# Designing a nanobody against the phage tail assembly chaperone TAC

A methionine at the very end of a helix marks this site on the phage tail assembly chaperone protein, TAC. Its flexible, greasy side chain lies near a short loop and an acidic helix.

Target sequence: MQILKISIPELDKKPFQVPTSNKNVKEMYRYQLAVATLTNNITDENYAEQSLKLMDTSFDYLKDVLKLTDKQIKIIDEEMDLDGMQKIINKVSARLMGMSEEEADSLDSEETEAGE

Starting nanobody: QVQLVESGGGLVQAGDSLTLSCAASGRTSRIVVMGWFRQHPGKEREFVASIAWSSGSTYYADSVKGRFTISRDDVKNMVYLQMNSLKPEDTAVYYCAAMARRRVGGLNLLLLYWGQGTQVTVSS

Co-folded model of the target and the binder:
């Protein structure tokens, strides 16, 4: 079992220690199943409700995998927008899929090229 | 959406080799990483190997390092898992997985897609 070091300077100057344990991989699966279900069910009428559920699911995922403290949760909640939070989610997910930290960080810069 | 189809599973003896294949179709231009997970009887899926699509860099679980090799054909959108020196402990359902970018409501999501799985059985 590897222990990943994941740097998220906005939350902690020390890298997070994330084991590739069955528990953490299962949390990624739980997040992925929930987000796919929520995004497939979005309508104009339920947009606000589904968006709140997506945010709650996203917080649960990060809290469980990163072992976030109350202070770190407060930083995400009060000092970041949805895009910033999503970048953290993407980095954690890519790292659990085996990508290096450098490659996971590059996902943010490549998104503008794919948006043609 | 991305669709994944595995093939190449089967029954082999300890010490044998086997190659698994995974074909990706659909919106494949957004794939950032593909790989293999496996599920032992009564266990959760565990990471086996992955390959980053842009760089071609490969990553392996410690339990398979030196025995398994992941490779790709990015023209055909294929990923292969060459499994050498197979052990009874490698017996599992092997799942192809891919992560792909999806833009939804202004957010750049990274979504995980799975194949149906292919059984690999290694007898002693």
């Amino acid at each position: 079992m590897q222990i990943l070091k994941i740097s998220i300077p906005e939350l902690d100057k020390k890298p997070f220690q994330v084991p590739t344990s069955n528990k953490n991989v299962k949390e990624m699966y739980r997040y992925q199943l929930a987000v796919a279900t929520l995004t497939n069910n979005i309508t104009d009428e339920n947009y606000a409700e589904q968006s709140l559920k997506l945010m709650d699911t996203s917080f649960d995922y990060l809290k469980d995998v990163l072992k976030l403290t109350d202070k770190q949760i407060k930083i995400i909640d009060e000092e970041m927008d949805l895009d910033g939070m999503q970048k953290i989610i993407n980095k954690v997910s890519a790292r659990l899929m085996g990508m290096s930290e450098e490659e996971a960080d590059s996902l943010d810069s490549e998104e503008t090229e794919a948006g043609e | 959406q991305v669709q994944l189809v595995e093939s190449g599973g089967g029954l082999v003896q300890a010490g044998d080799s086997l190659t698994l294949s995974c074909a990706a179709s659909g919106r494949t231009s957004r794939i950032v990483v593909m790989g293999w997970f496996r599920q032992h009887p009564g266990k959760e899926r565990e990471f086996v190997a992955s390959i980053a699509w842009s760089s071609g860099s490969t990553y392996y679980a410690d339990s398979v390092k030196g025995r398994f090799t992941i490779s790709r054909d990015d023209v055909k959108n294929m990923v292969y898992l060459q499994m050498n020196s197979l052990k009874p402990e490698d017996t599992a359902v092997y799942y192809c997985a891919a992560m792909a970018r999806r833009r939804v409501g202004g957010l750049n999501l990274l979504l995980l897609y799975w194949g149906q799985g292919t059984q690999v059985t290694v007898s002693s």

All structures here are models, and all outcomes are predictions drawn from them rather than measurements. Numbering runs sequentially along each chain, without an antibody scheme.

That methionine is target M97, which the nanobody initially meets with V33, F37, S50, M99 and L112. CDR2 reaches target E103, while CDR3 spans target Q32, N90 and L107. Each variant is compared with the working design, the best so far. Mutated residues always belong to the nanobody, and the partners they touch belong to the target.

## 1. S50T and A52T

In CDR2, S50 hydrogen-bonds to the backbone of target M97, and A52 only grazes E103. Predicted affinity increases, and this becomes the working design.

T50 keeps the bond and adds packing on M97. T52 packs on target M99 and E103 and hydrogen-bonds to the latter, as nanobody S54 now does. Threonine probably suits this mixed surface by offering both a methyl and a hydroxyl.

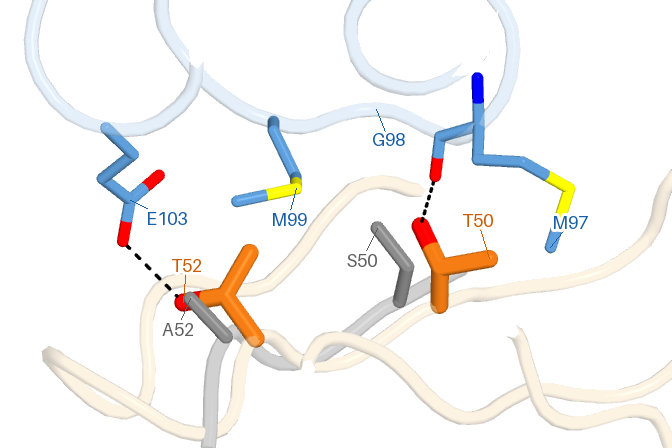
S50T and A52T by target M97, M99 and E103, with old side chains gray, new ones orange and target residues blue. Only one of the repeated predictions is pictured each time, with dashes for its possible hydrogen bonds; a bond that most other predictions lack is treated as absent in the text.

## 2. S57N, R101K and L110R

S57 in CDR2 lightly touches target E103. In CDR3, R101 brushes target S106 and L107, while L110 packs on N90 and A94 and bonds to Q32 through its backbone. Computed binding goes down sharply.

N57 and K101 make only glancing contacts. R110 forms a salt bridge with target D108, but the pose shifts and nanobody V33 and T50 lose contacts with M97. The new charge pair may come at the expense of the original fit.

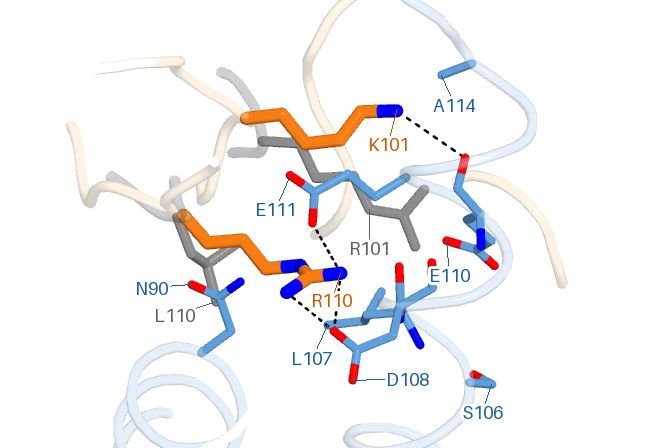
L110R and R101K near target N90, L107, D108 and E110.

## 3. T50S, N108D and L111I

T50 packs on target M97 and bonds to its backbone. In CDR3, N108 makes a backbone hydrogen bond to N90, and L111 skims Q32 and V35. The mutations are predicted to be tolerated, without a gain, so the working design stays.

S50 and D108 preserve the hydrogen bonds. Packing on M97 is lost at 50, while I111 gains packing on V35, so small effects may cancel.

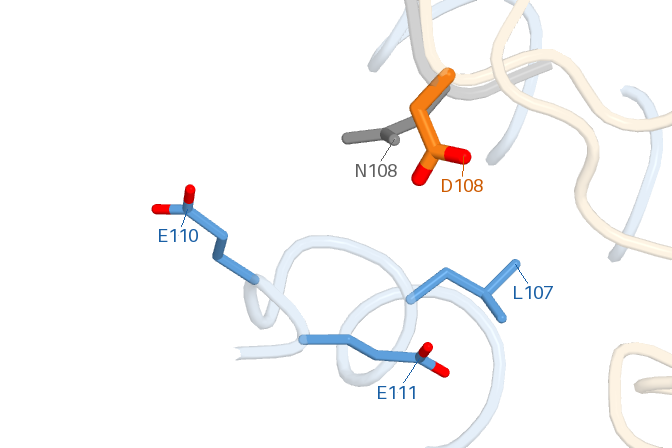
N108D beside target L107, E110 and E111.

## 4. L107V, N108G and L110I

Nanobody L107 rests on target L82, N108 bonds to N90, and L110 lies against N90 and A94. This variant is a much poorer predicted binder.

V107 still reaches L82 and adds Q86, G108 keeps the backbone bond, and I110 trades A94 for target L107. Such modest changes hardly explain the drop, though glycine's flexibility and the β-branched side chains could unsettle CDR3.

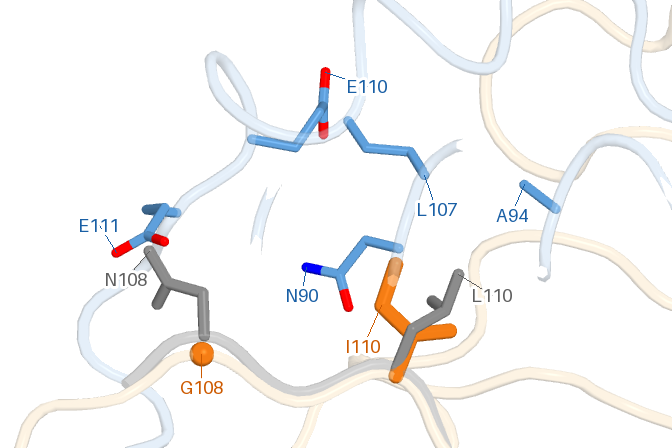
L110I and N108G with target N90, A94 and L107.

## 5. T50I, S55L and L109F

The hydroxyls of T50 and S55 bond to the target's M97 backbone and E103, respectively, and L109 in CDR3 packs on Q86. Together the mutations are predicted to weaken binding.

F109 spreads across V35, T39, L54 and Q86, but I50 and L55 cannot make the old hydrogen bonds, and nanobody V33 comes off M97. Those losses plausibly outweigh the added packing.

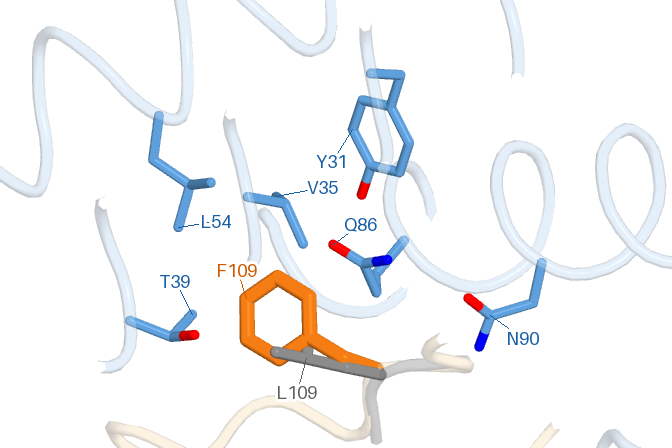
L109F among target V35, T39, L54 and Q86.

## 6. R30H and L109I

R30 in CDR1 hydrogen-bonds to the backbone of target A114, and L109 contacts Q86. Predicted affinity decreases.

The shorter H30 merely brushes A114 and E116, while I109 packs on V35 instead of Q86. Nanobody S54 also loses its bond to E103. Either mutation could be responsible.

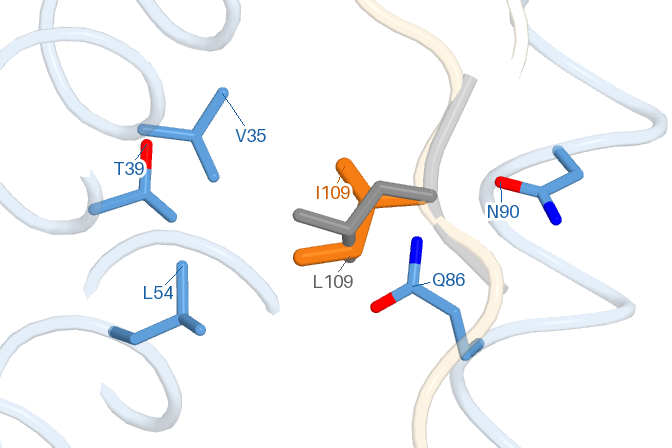
L109I near target V35 and Q86.

## 7. M99L, V104I and L111K

Within CDR3, M99 packs on target S93 and M97, V104 grazes T39 and E116, and L111 grazes Q32 and V35. The result is a better predicted binder and the new working design.

L99 retains M97, and I104 packs on T39. K111 lays its hydrocarbon stem along V35 and T39 and hydrogen-bonds to T39 and N40. Lysine seems well matched to this helix face, which turns from greasy to polar, although its contribution is not isolated.

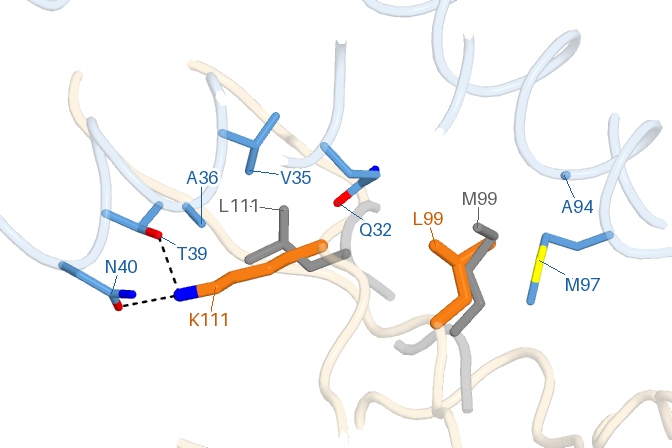
M99L and L111K with target V35, T39, N40 and M97.

## 8. R101T and L112K

R101 bonds to the backbone of target L107 and packs on E110. L112, late in CDR3, packs on Q32 and M97 and makes a backbone bond to Q32. The pair is predicted to be severely damaging.

The model finds no reliable pose, so new contacts are unknown. Placing a charge against M97 is a plausible cost, alongside the loss of arginine's reach.

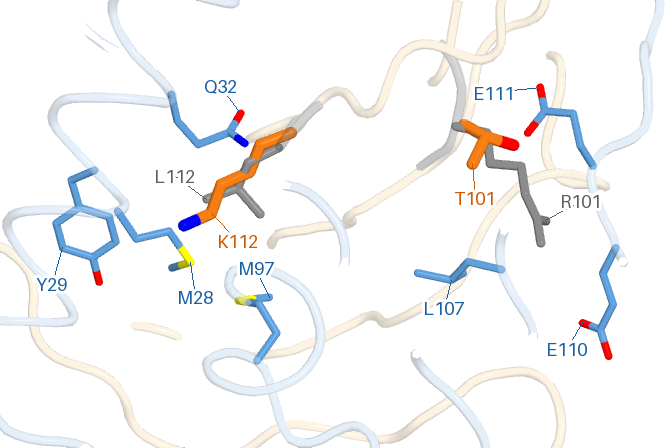
R101T and L112K laid onto the earlier design's pose, near target Q32, M97, L107 and E110.

## 9. R27T, T50W and L110T

R27 in CDR1 skims the target's C-terminus, T50 sits against M97, and L110 packs on N90. Computed binding falls steeply.

No convincing complex emerges. Tryptophan may be too large for the space by M97, and threonine may fill leucine's place poorly.

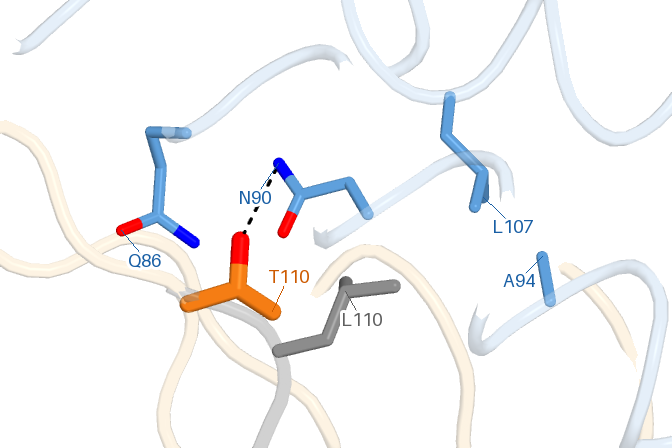
L110T near target Q86, N90 and A94.

## 10. T52F, Y59S and K111G

T52 contacts target M99 and E103, Y59 in CDR2 packs on G98, and K111 engages V35, T39 and N40. Predicted affinity decreases greatly.

The binding mode becomes uncertain. Phenylalanine cannot hydrogen-bond to E103, serine lacks the ring, and glycine has no side chain, so several supports probably fail together.

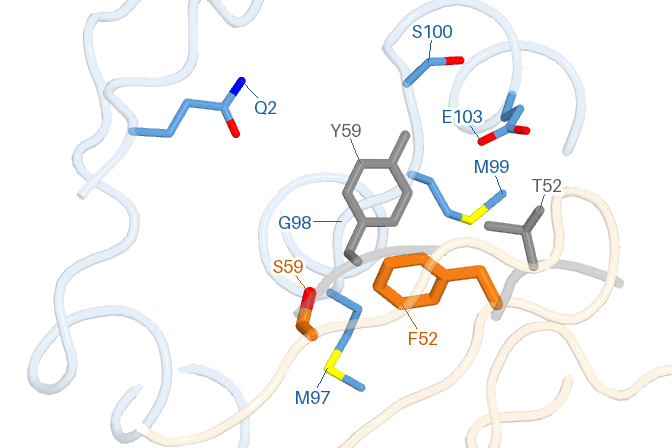
T52F and Y59S around target G98, M99 and E103.

## 11. R30K, T52K and L112Y

R30 packs on target A114, T52 bonds to E103, and L112 rests on Q32 and M97. These mutations are predicted to weaken binding drastically.

There is no dependable pose to inspect. Lysine might seem a natural partner for E103, but it could be too long here, just as tyrosine could crowd M97.

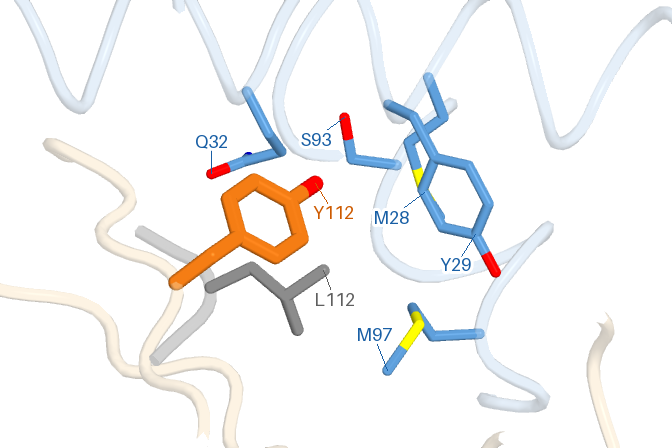
L112Y laid onto the earlier design's pose, beside target Y29, Q32 and M97.

## 12. T52M, Y59W and L99G

T52, Y59 and L99 pack on target M99, G98 and M97, respectively. The variant is a far poorer predicted binder.

Its placement on the target is unresolved. Glycine removes packing on M97, methionine lacks the hydroxyl for E103, and tryptophan adds bulk, any of which might matter.

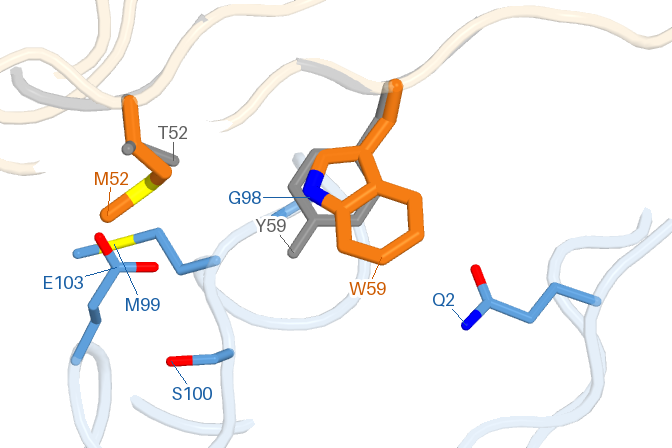
T52M and Y59W laid onto the earlier design's pose, near target G98, M99 and E103.

## 13. S29W and R101W

S29 in CDR1 has no consistent partner, while R101 contacts target L107 and E110. Computed binding is essentially unchanged, and the variant is not carried forward.

W29 just reaches A114, and W101 packs on target L107 and E111. The ring's packing may replace what arginine supplied, suggesting that a positive charge is optional at 101.

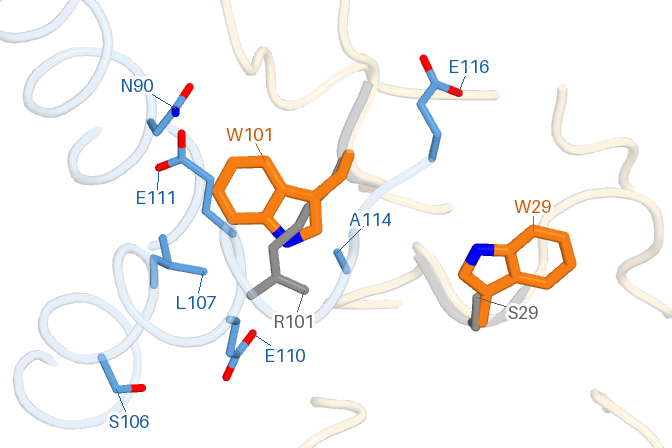
R101W and S29W near target L107, E111 and A114.

## 14. V33I, Y59R and N108Y

V33 in CDR1 packs on target M97 and M99, Y59 covers G98, and the N108 backbone bonds to N90. The combination is predicted to be damaging.

I33 adds A94, and Y108 adds packing on E111. R59 keeps G98 and hydrogen-bonds to Q2, but sits close to target R95. Repulsion between the arginines may offset these gains.

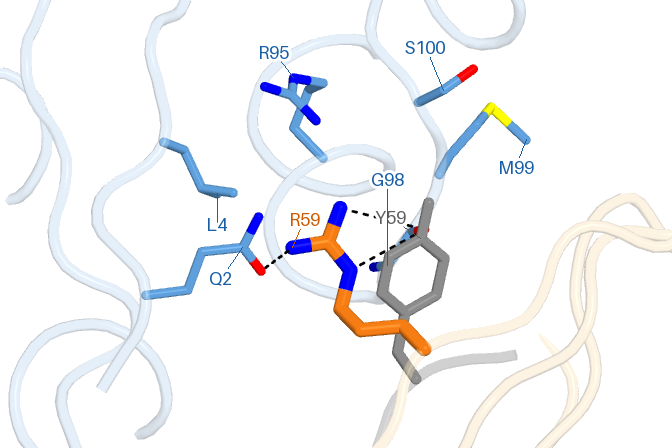
Y59R with target Q2, R95 and G98.

## 15. Y59Q, K111H and L112I

Y59 lies on target G98, K111 bonds to T39 and N40, and L112 contacts Q32 and M97. Computed binding goes down by a wide margin.

Q59 still packs on G98, but H111 loses lysine's contacts and only brushes Q32. I112 packs on Q32, losing both M97 and the backbone bond. The weakened CDR3 grip is the likeliest explanation.

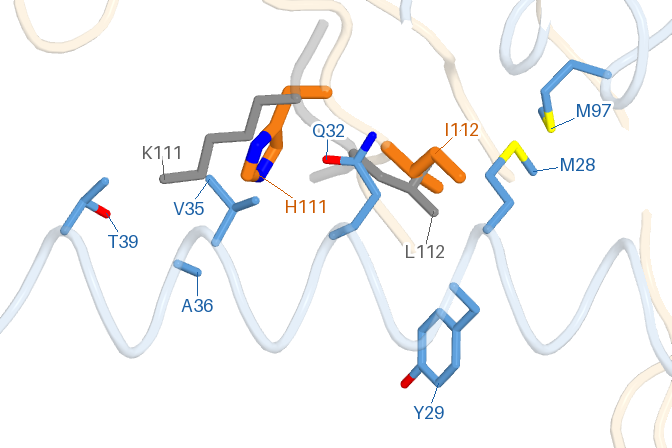
K111H and L112I near target Q32, V35, T39 and M97.

## 16. M34V, L99M and N108R

M34 in CDR1 makes no regular target contact, L99 packs on M97, and N108 bonds to N90 through its backbone. The set is predicted to be advantageous and becomes the working design.

R108 keeps that bond, packs on E111 and forms a salt bridge with D83. The restored nanobody M99 regains S93, while V34 remains out of contact. Arginine's reach into acidic surroundings probably helps, though the mutations share the credit.

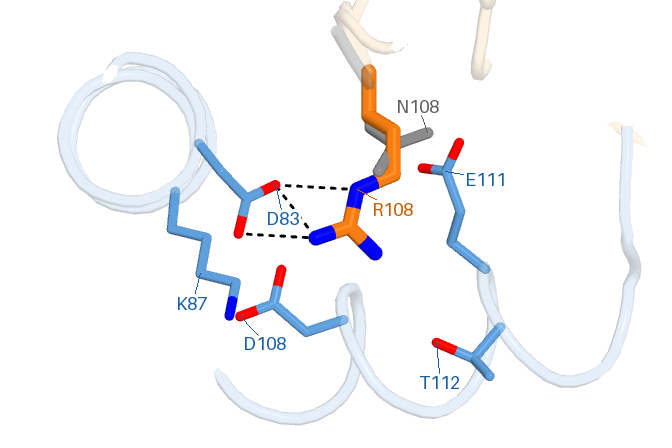
N108R among target D83, D108 and E111.

## 17. T52F and R101M

T52 packs on target M99 and bonds to E103. R101 bonds to the backbone of target L107 and forms a salt bridge with E111. Predicted affinity drops sharply.

The model settles on no trustworthy pose. Both mutations remove polar contacts, but since tryptophan was tolerated at 101 in an earlier design, T52F is the stronger suspect.

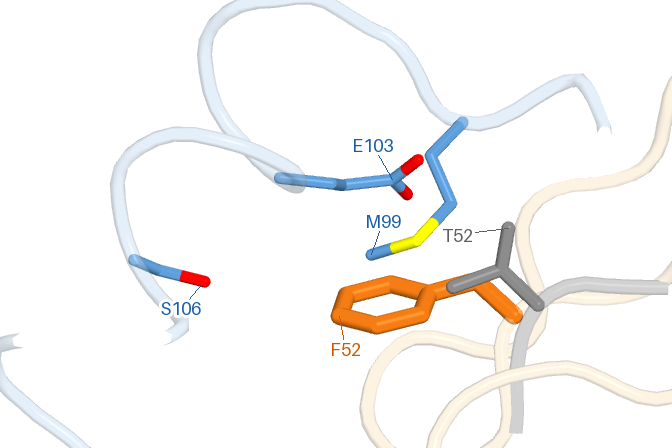
T52F beside target M99, E103 and S106.

## What this target wants from a binder

The best design overall is variant 16, a far better predicted binder than the start, with a confidently modeled interface. It carries M34V, S50T, A52T, V104I, N108R and L111K.

Final sequence: QVQLVESGGGLVQAGDSLTLSCAASGRTSRIVVVGWFRQHPGKEREFVATITWSSGSTYYADSVKGRFTISRDDVKNMVYLQMNSLKPEDTAVYYCAAMARRRIGGLRLLKLYWGQGTQVTVSS

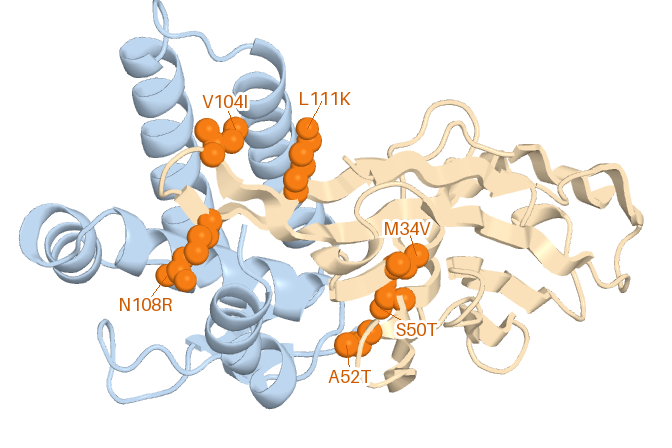
The whole final complex, with the target pale blue, the nanobody pale orange and side chains that differ from the start as orange spheres.

The predictions favor hydrophobic packing around target M97 from nanobody V33, F37, L112 and methionine or leucine at 99. In CDR2, they favor small hydroxyl side chains: threonine or serine at 50 for the M97 backbone, and T52, S55 and S57 for E103. Y59 is best kept over target G98.

In CDR3, they favor leucine at 110 and 112, whose backbones bond to target Q32, with I104 and K111 along the helix bearing T39. Arginines at 108 and 101 pair with target D83 and E111, though 101 also accepts tryptophan.

The models argue against bulk at 50 or 52, a positive charge near target R95, and replacing L110 or L112, even with isoleucine. Every variant mutates several residues, so these preferences are inferences, strongest where different substitutions point the same way.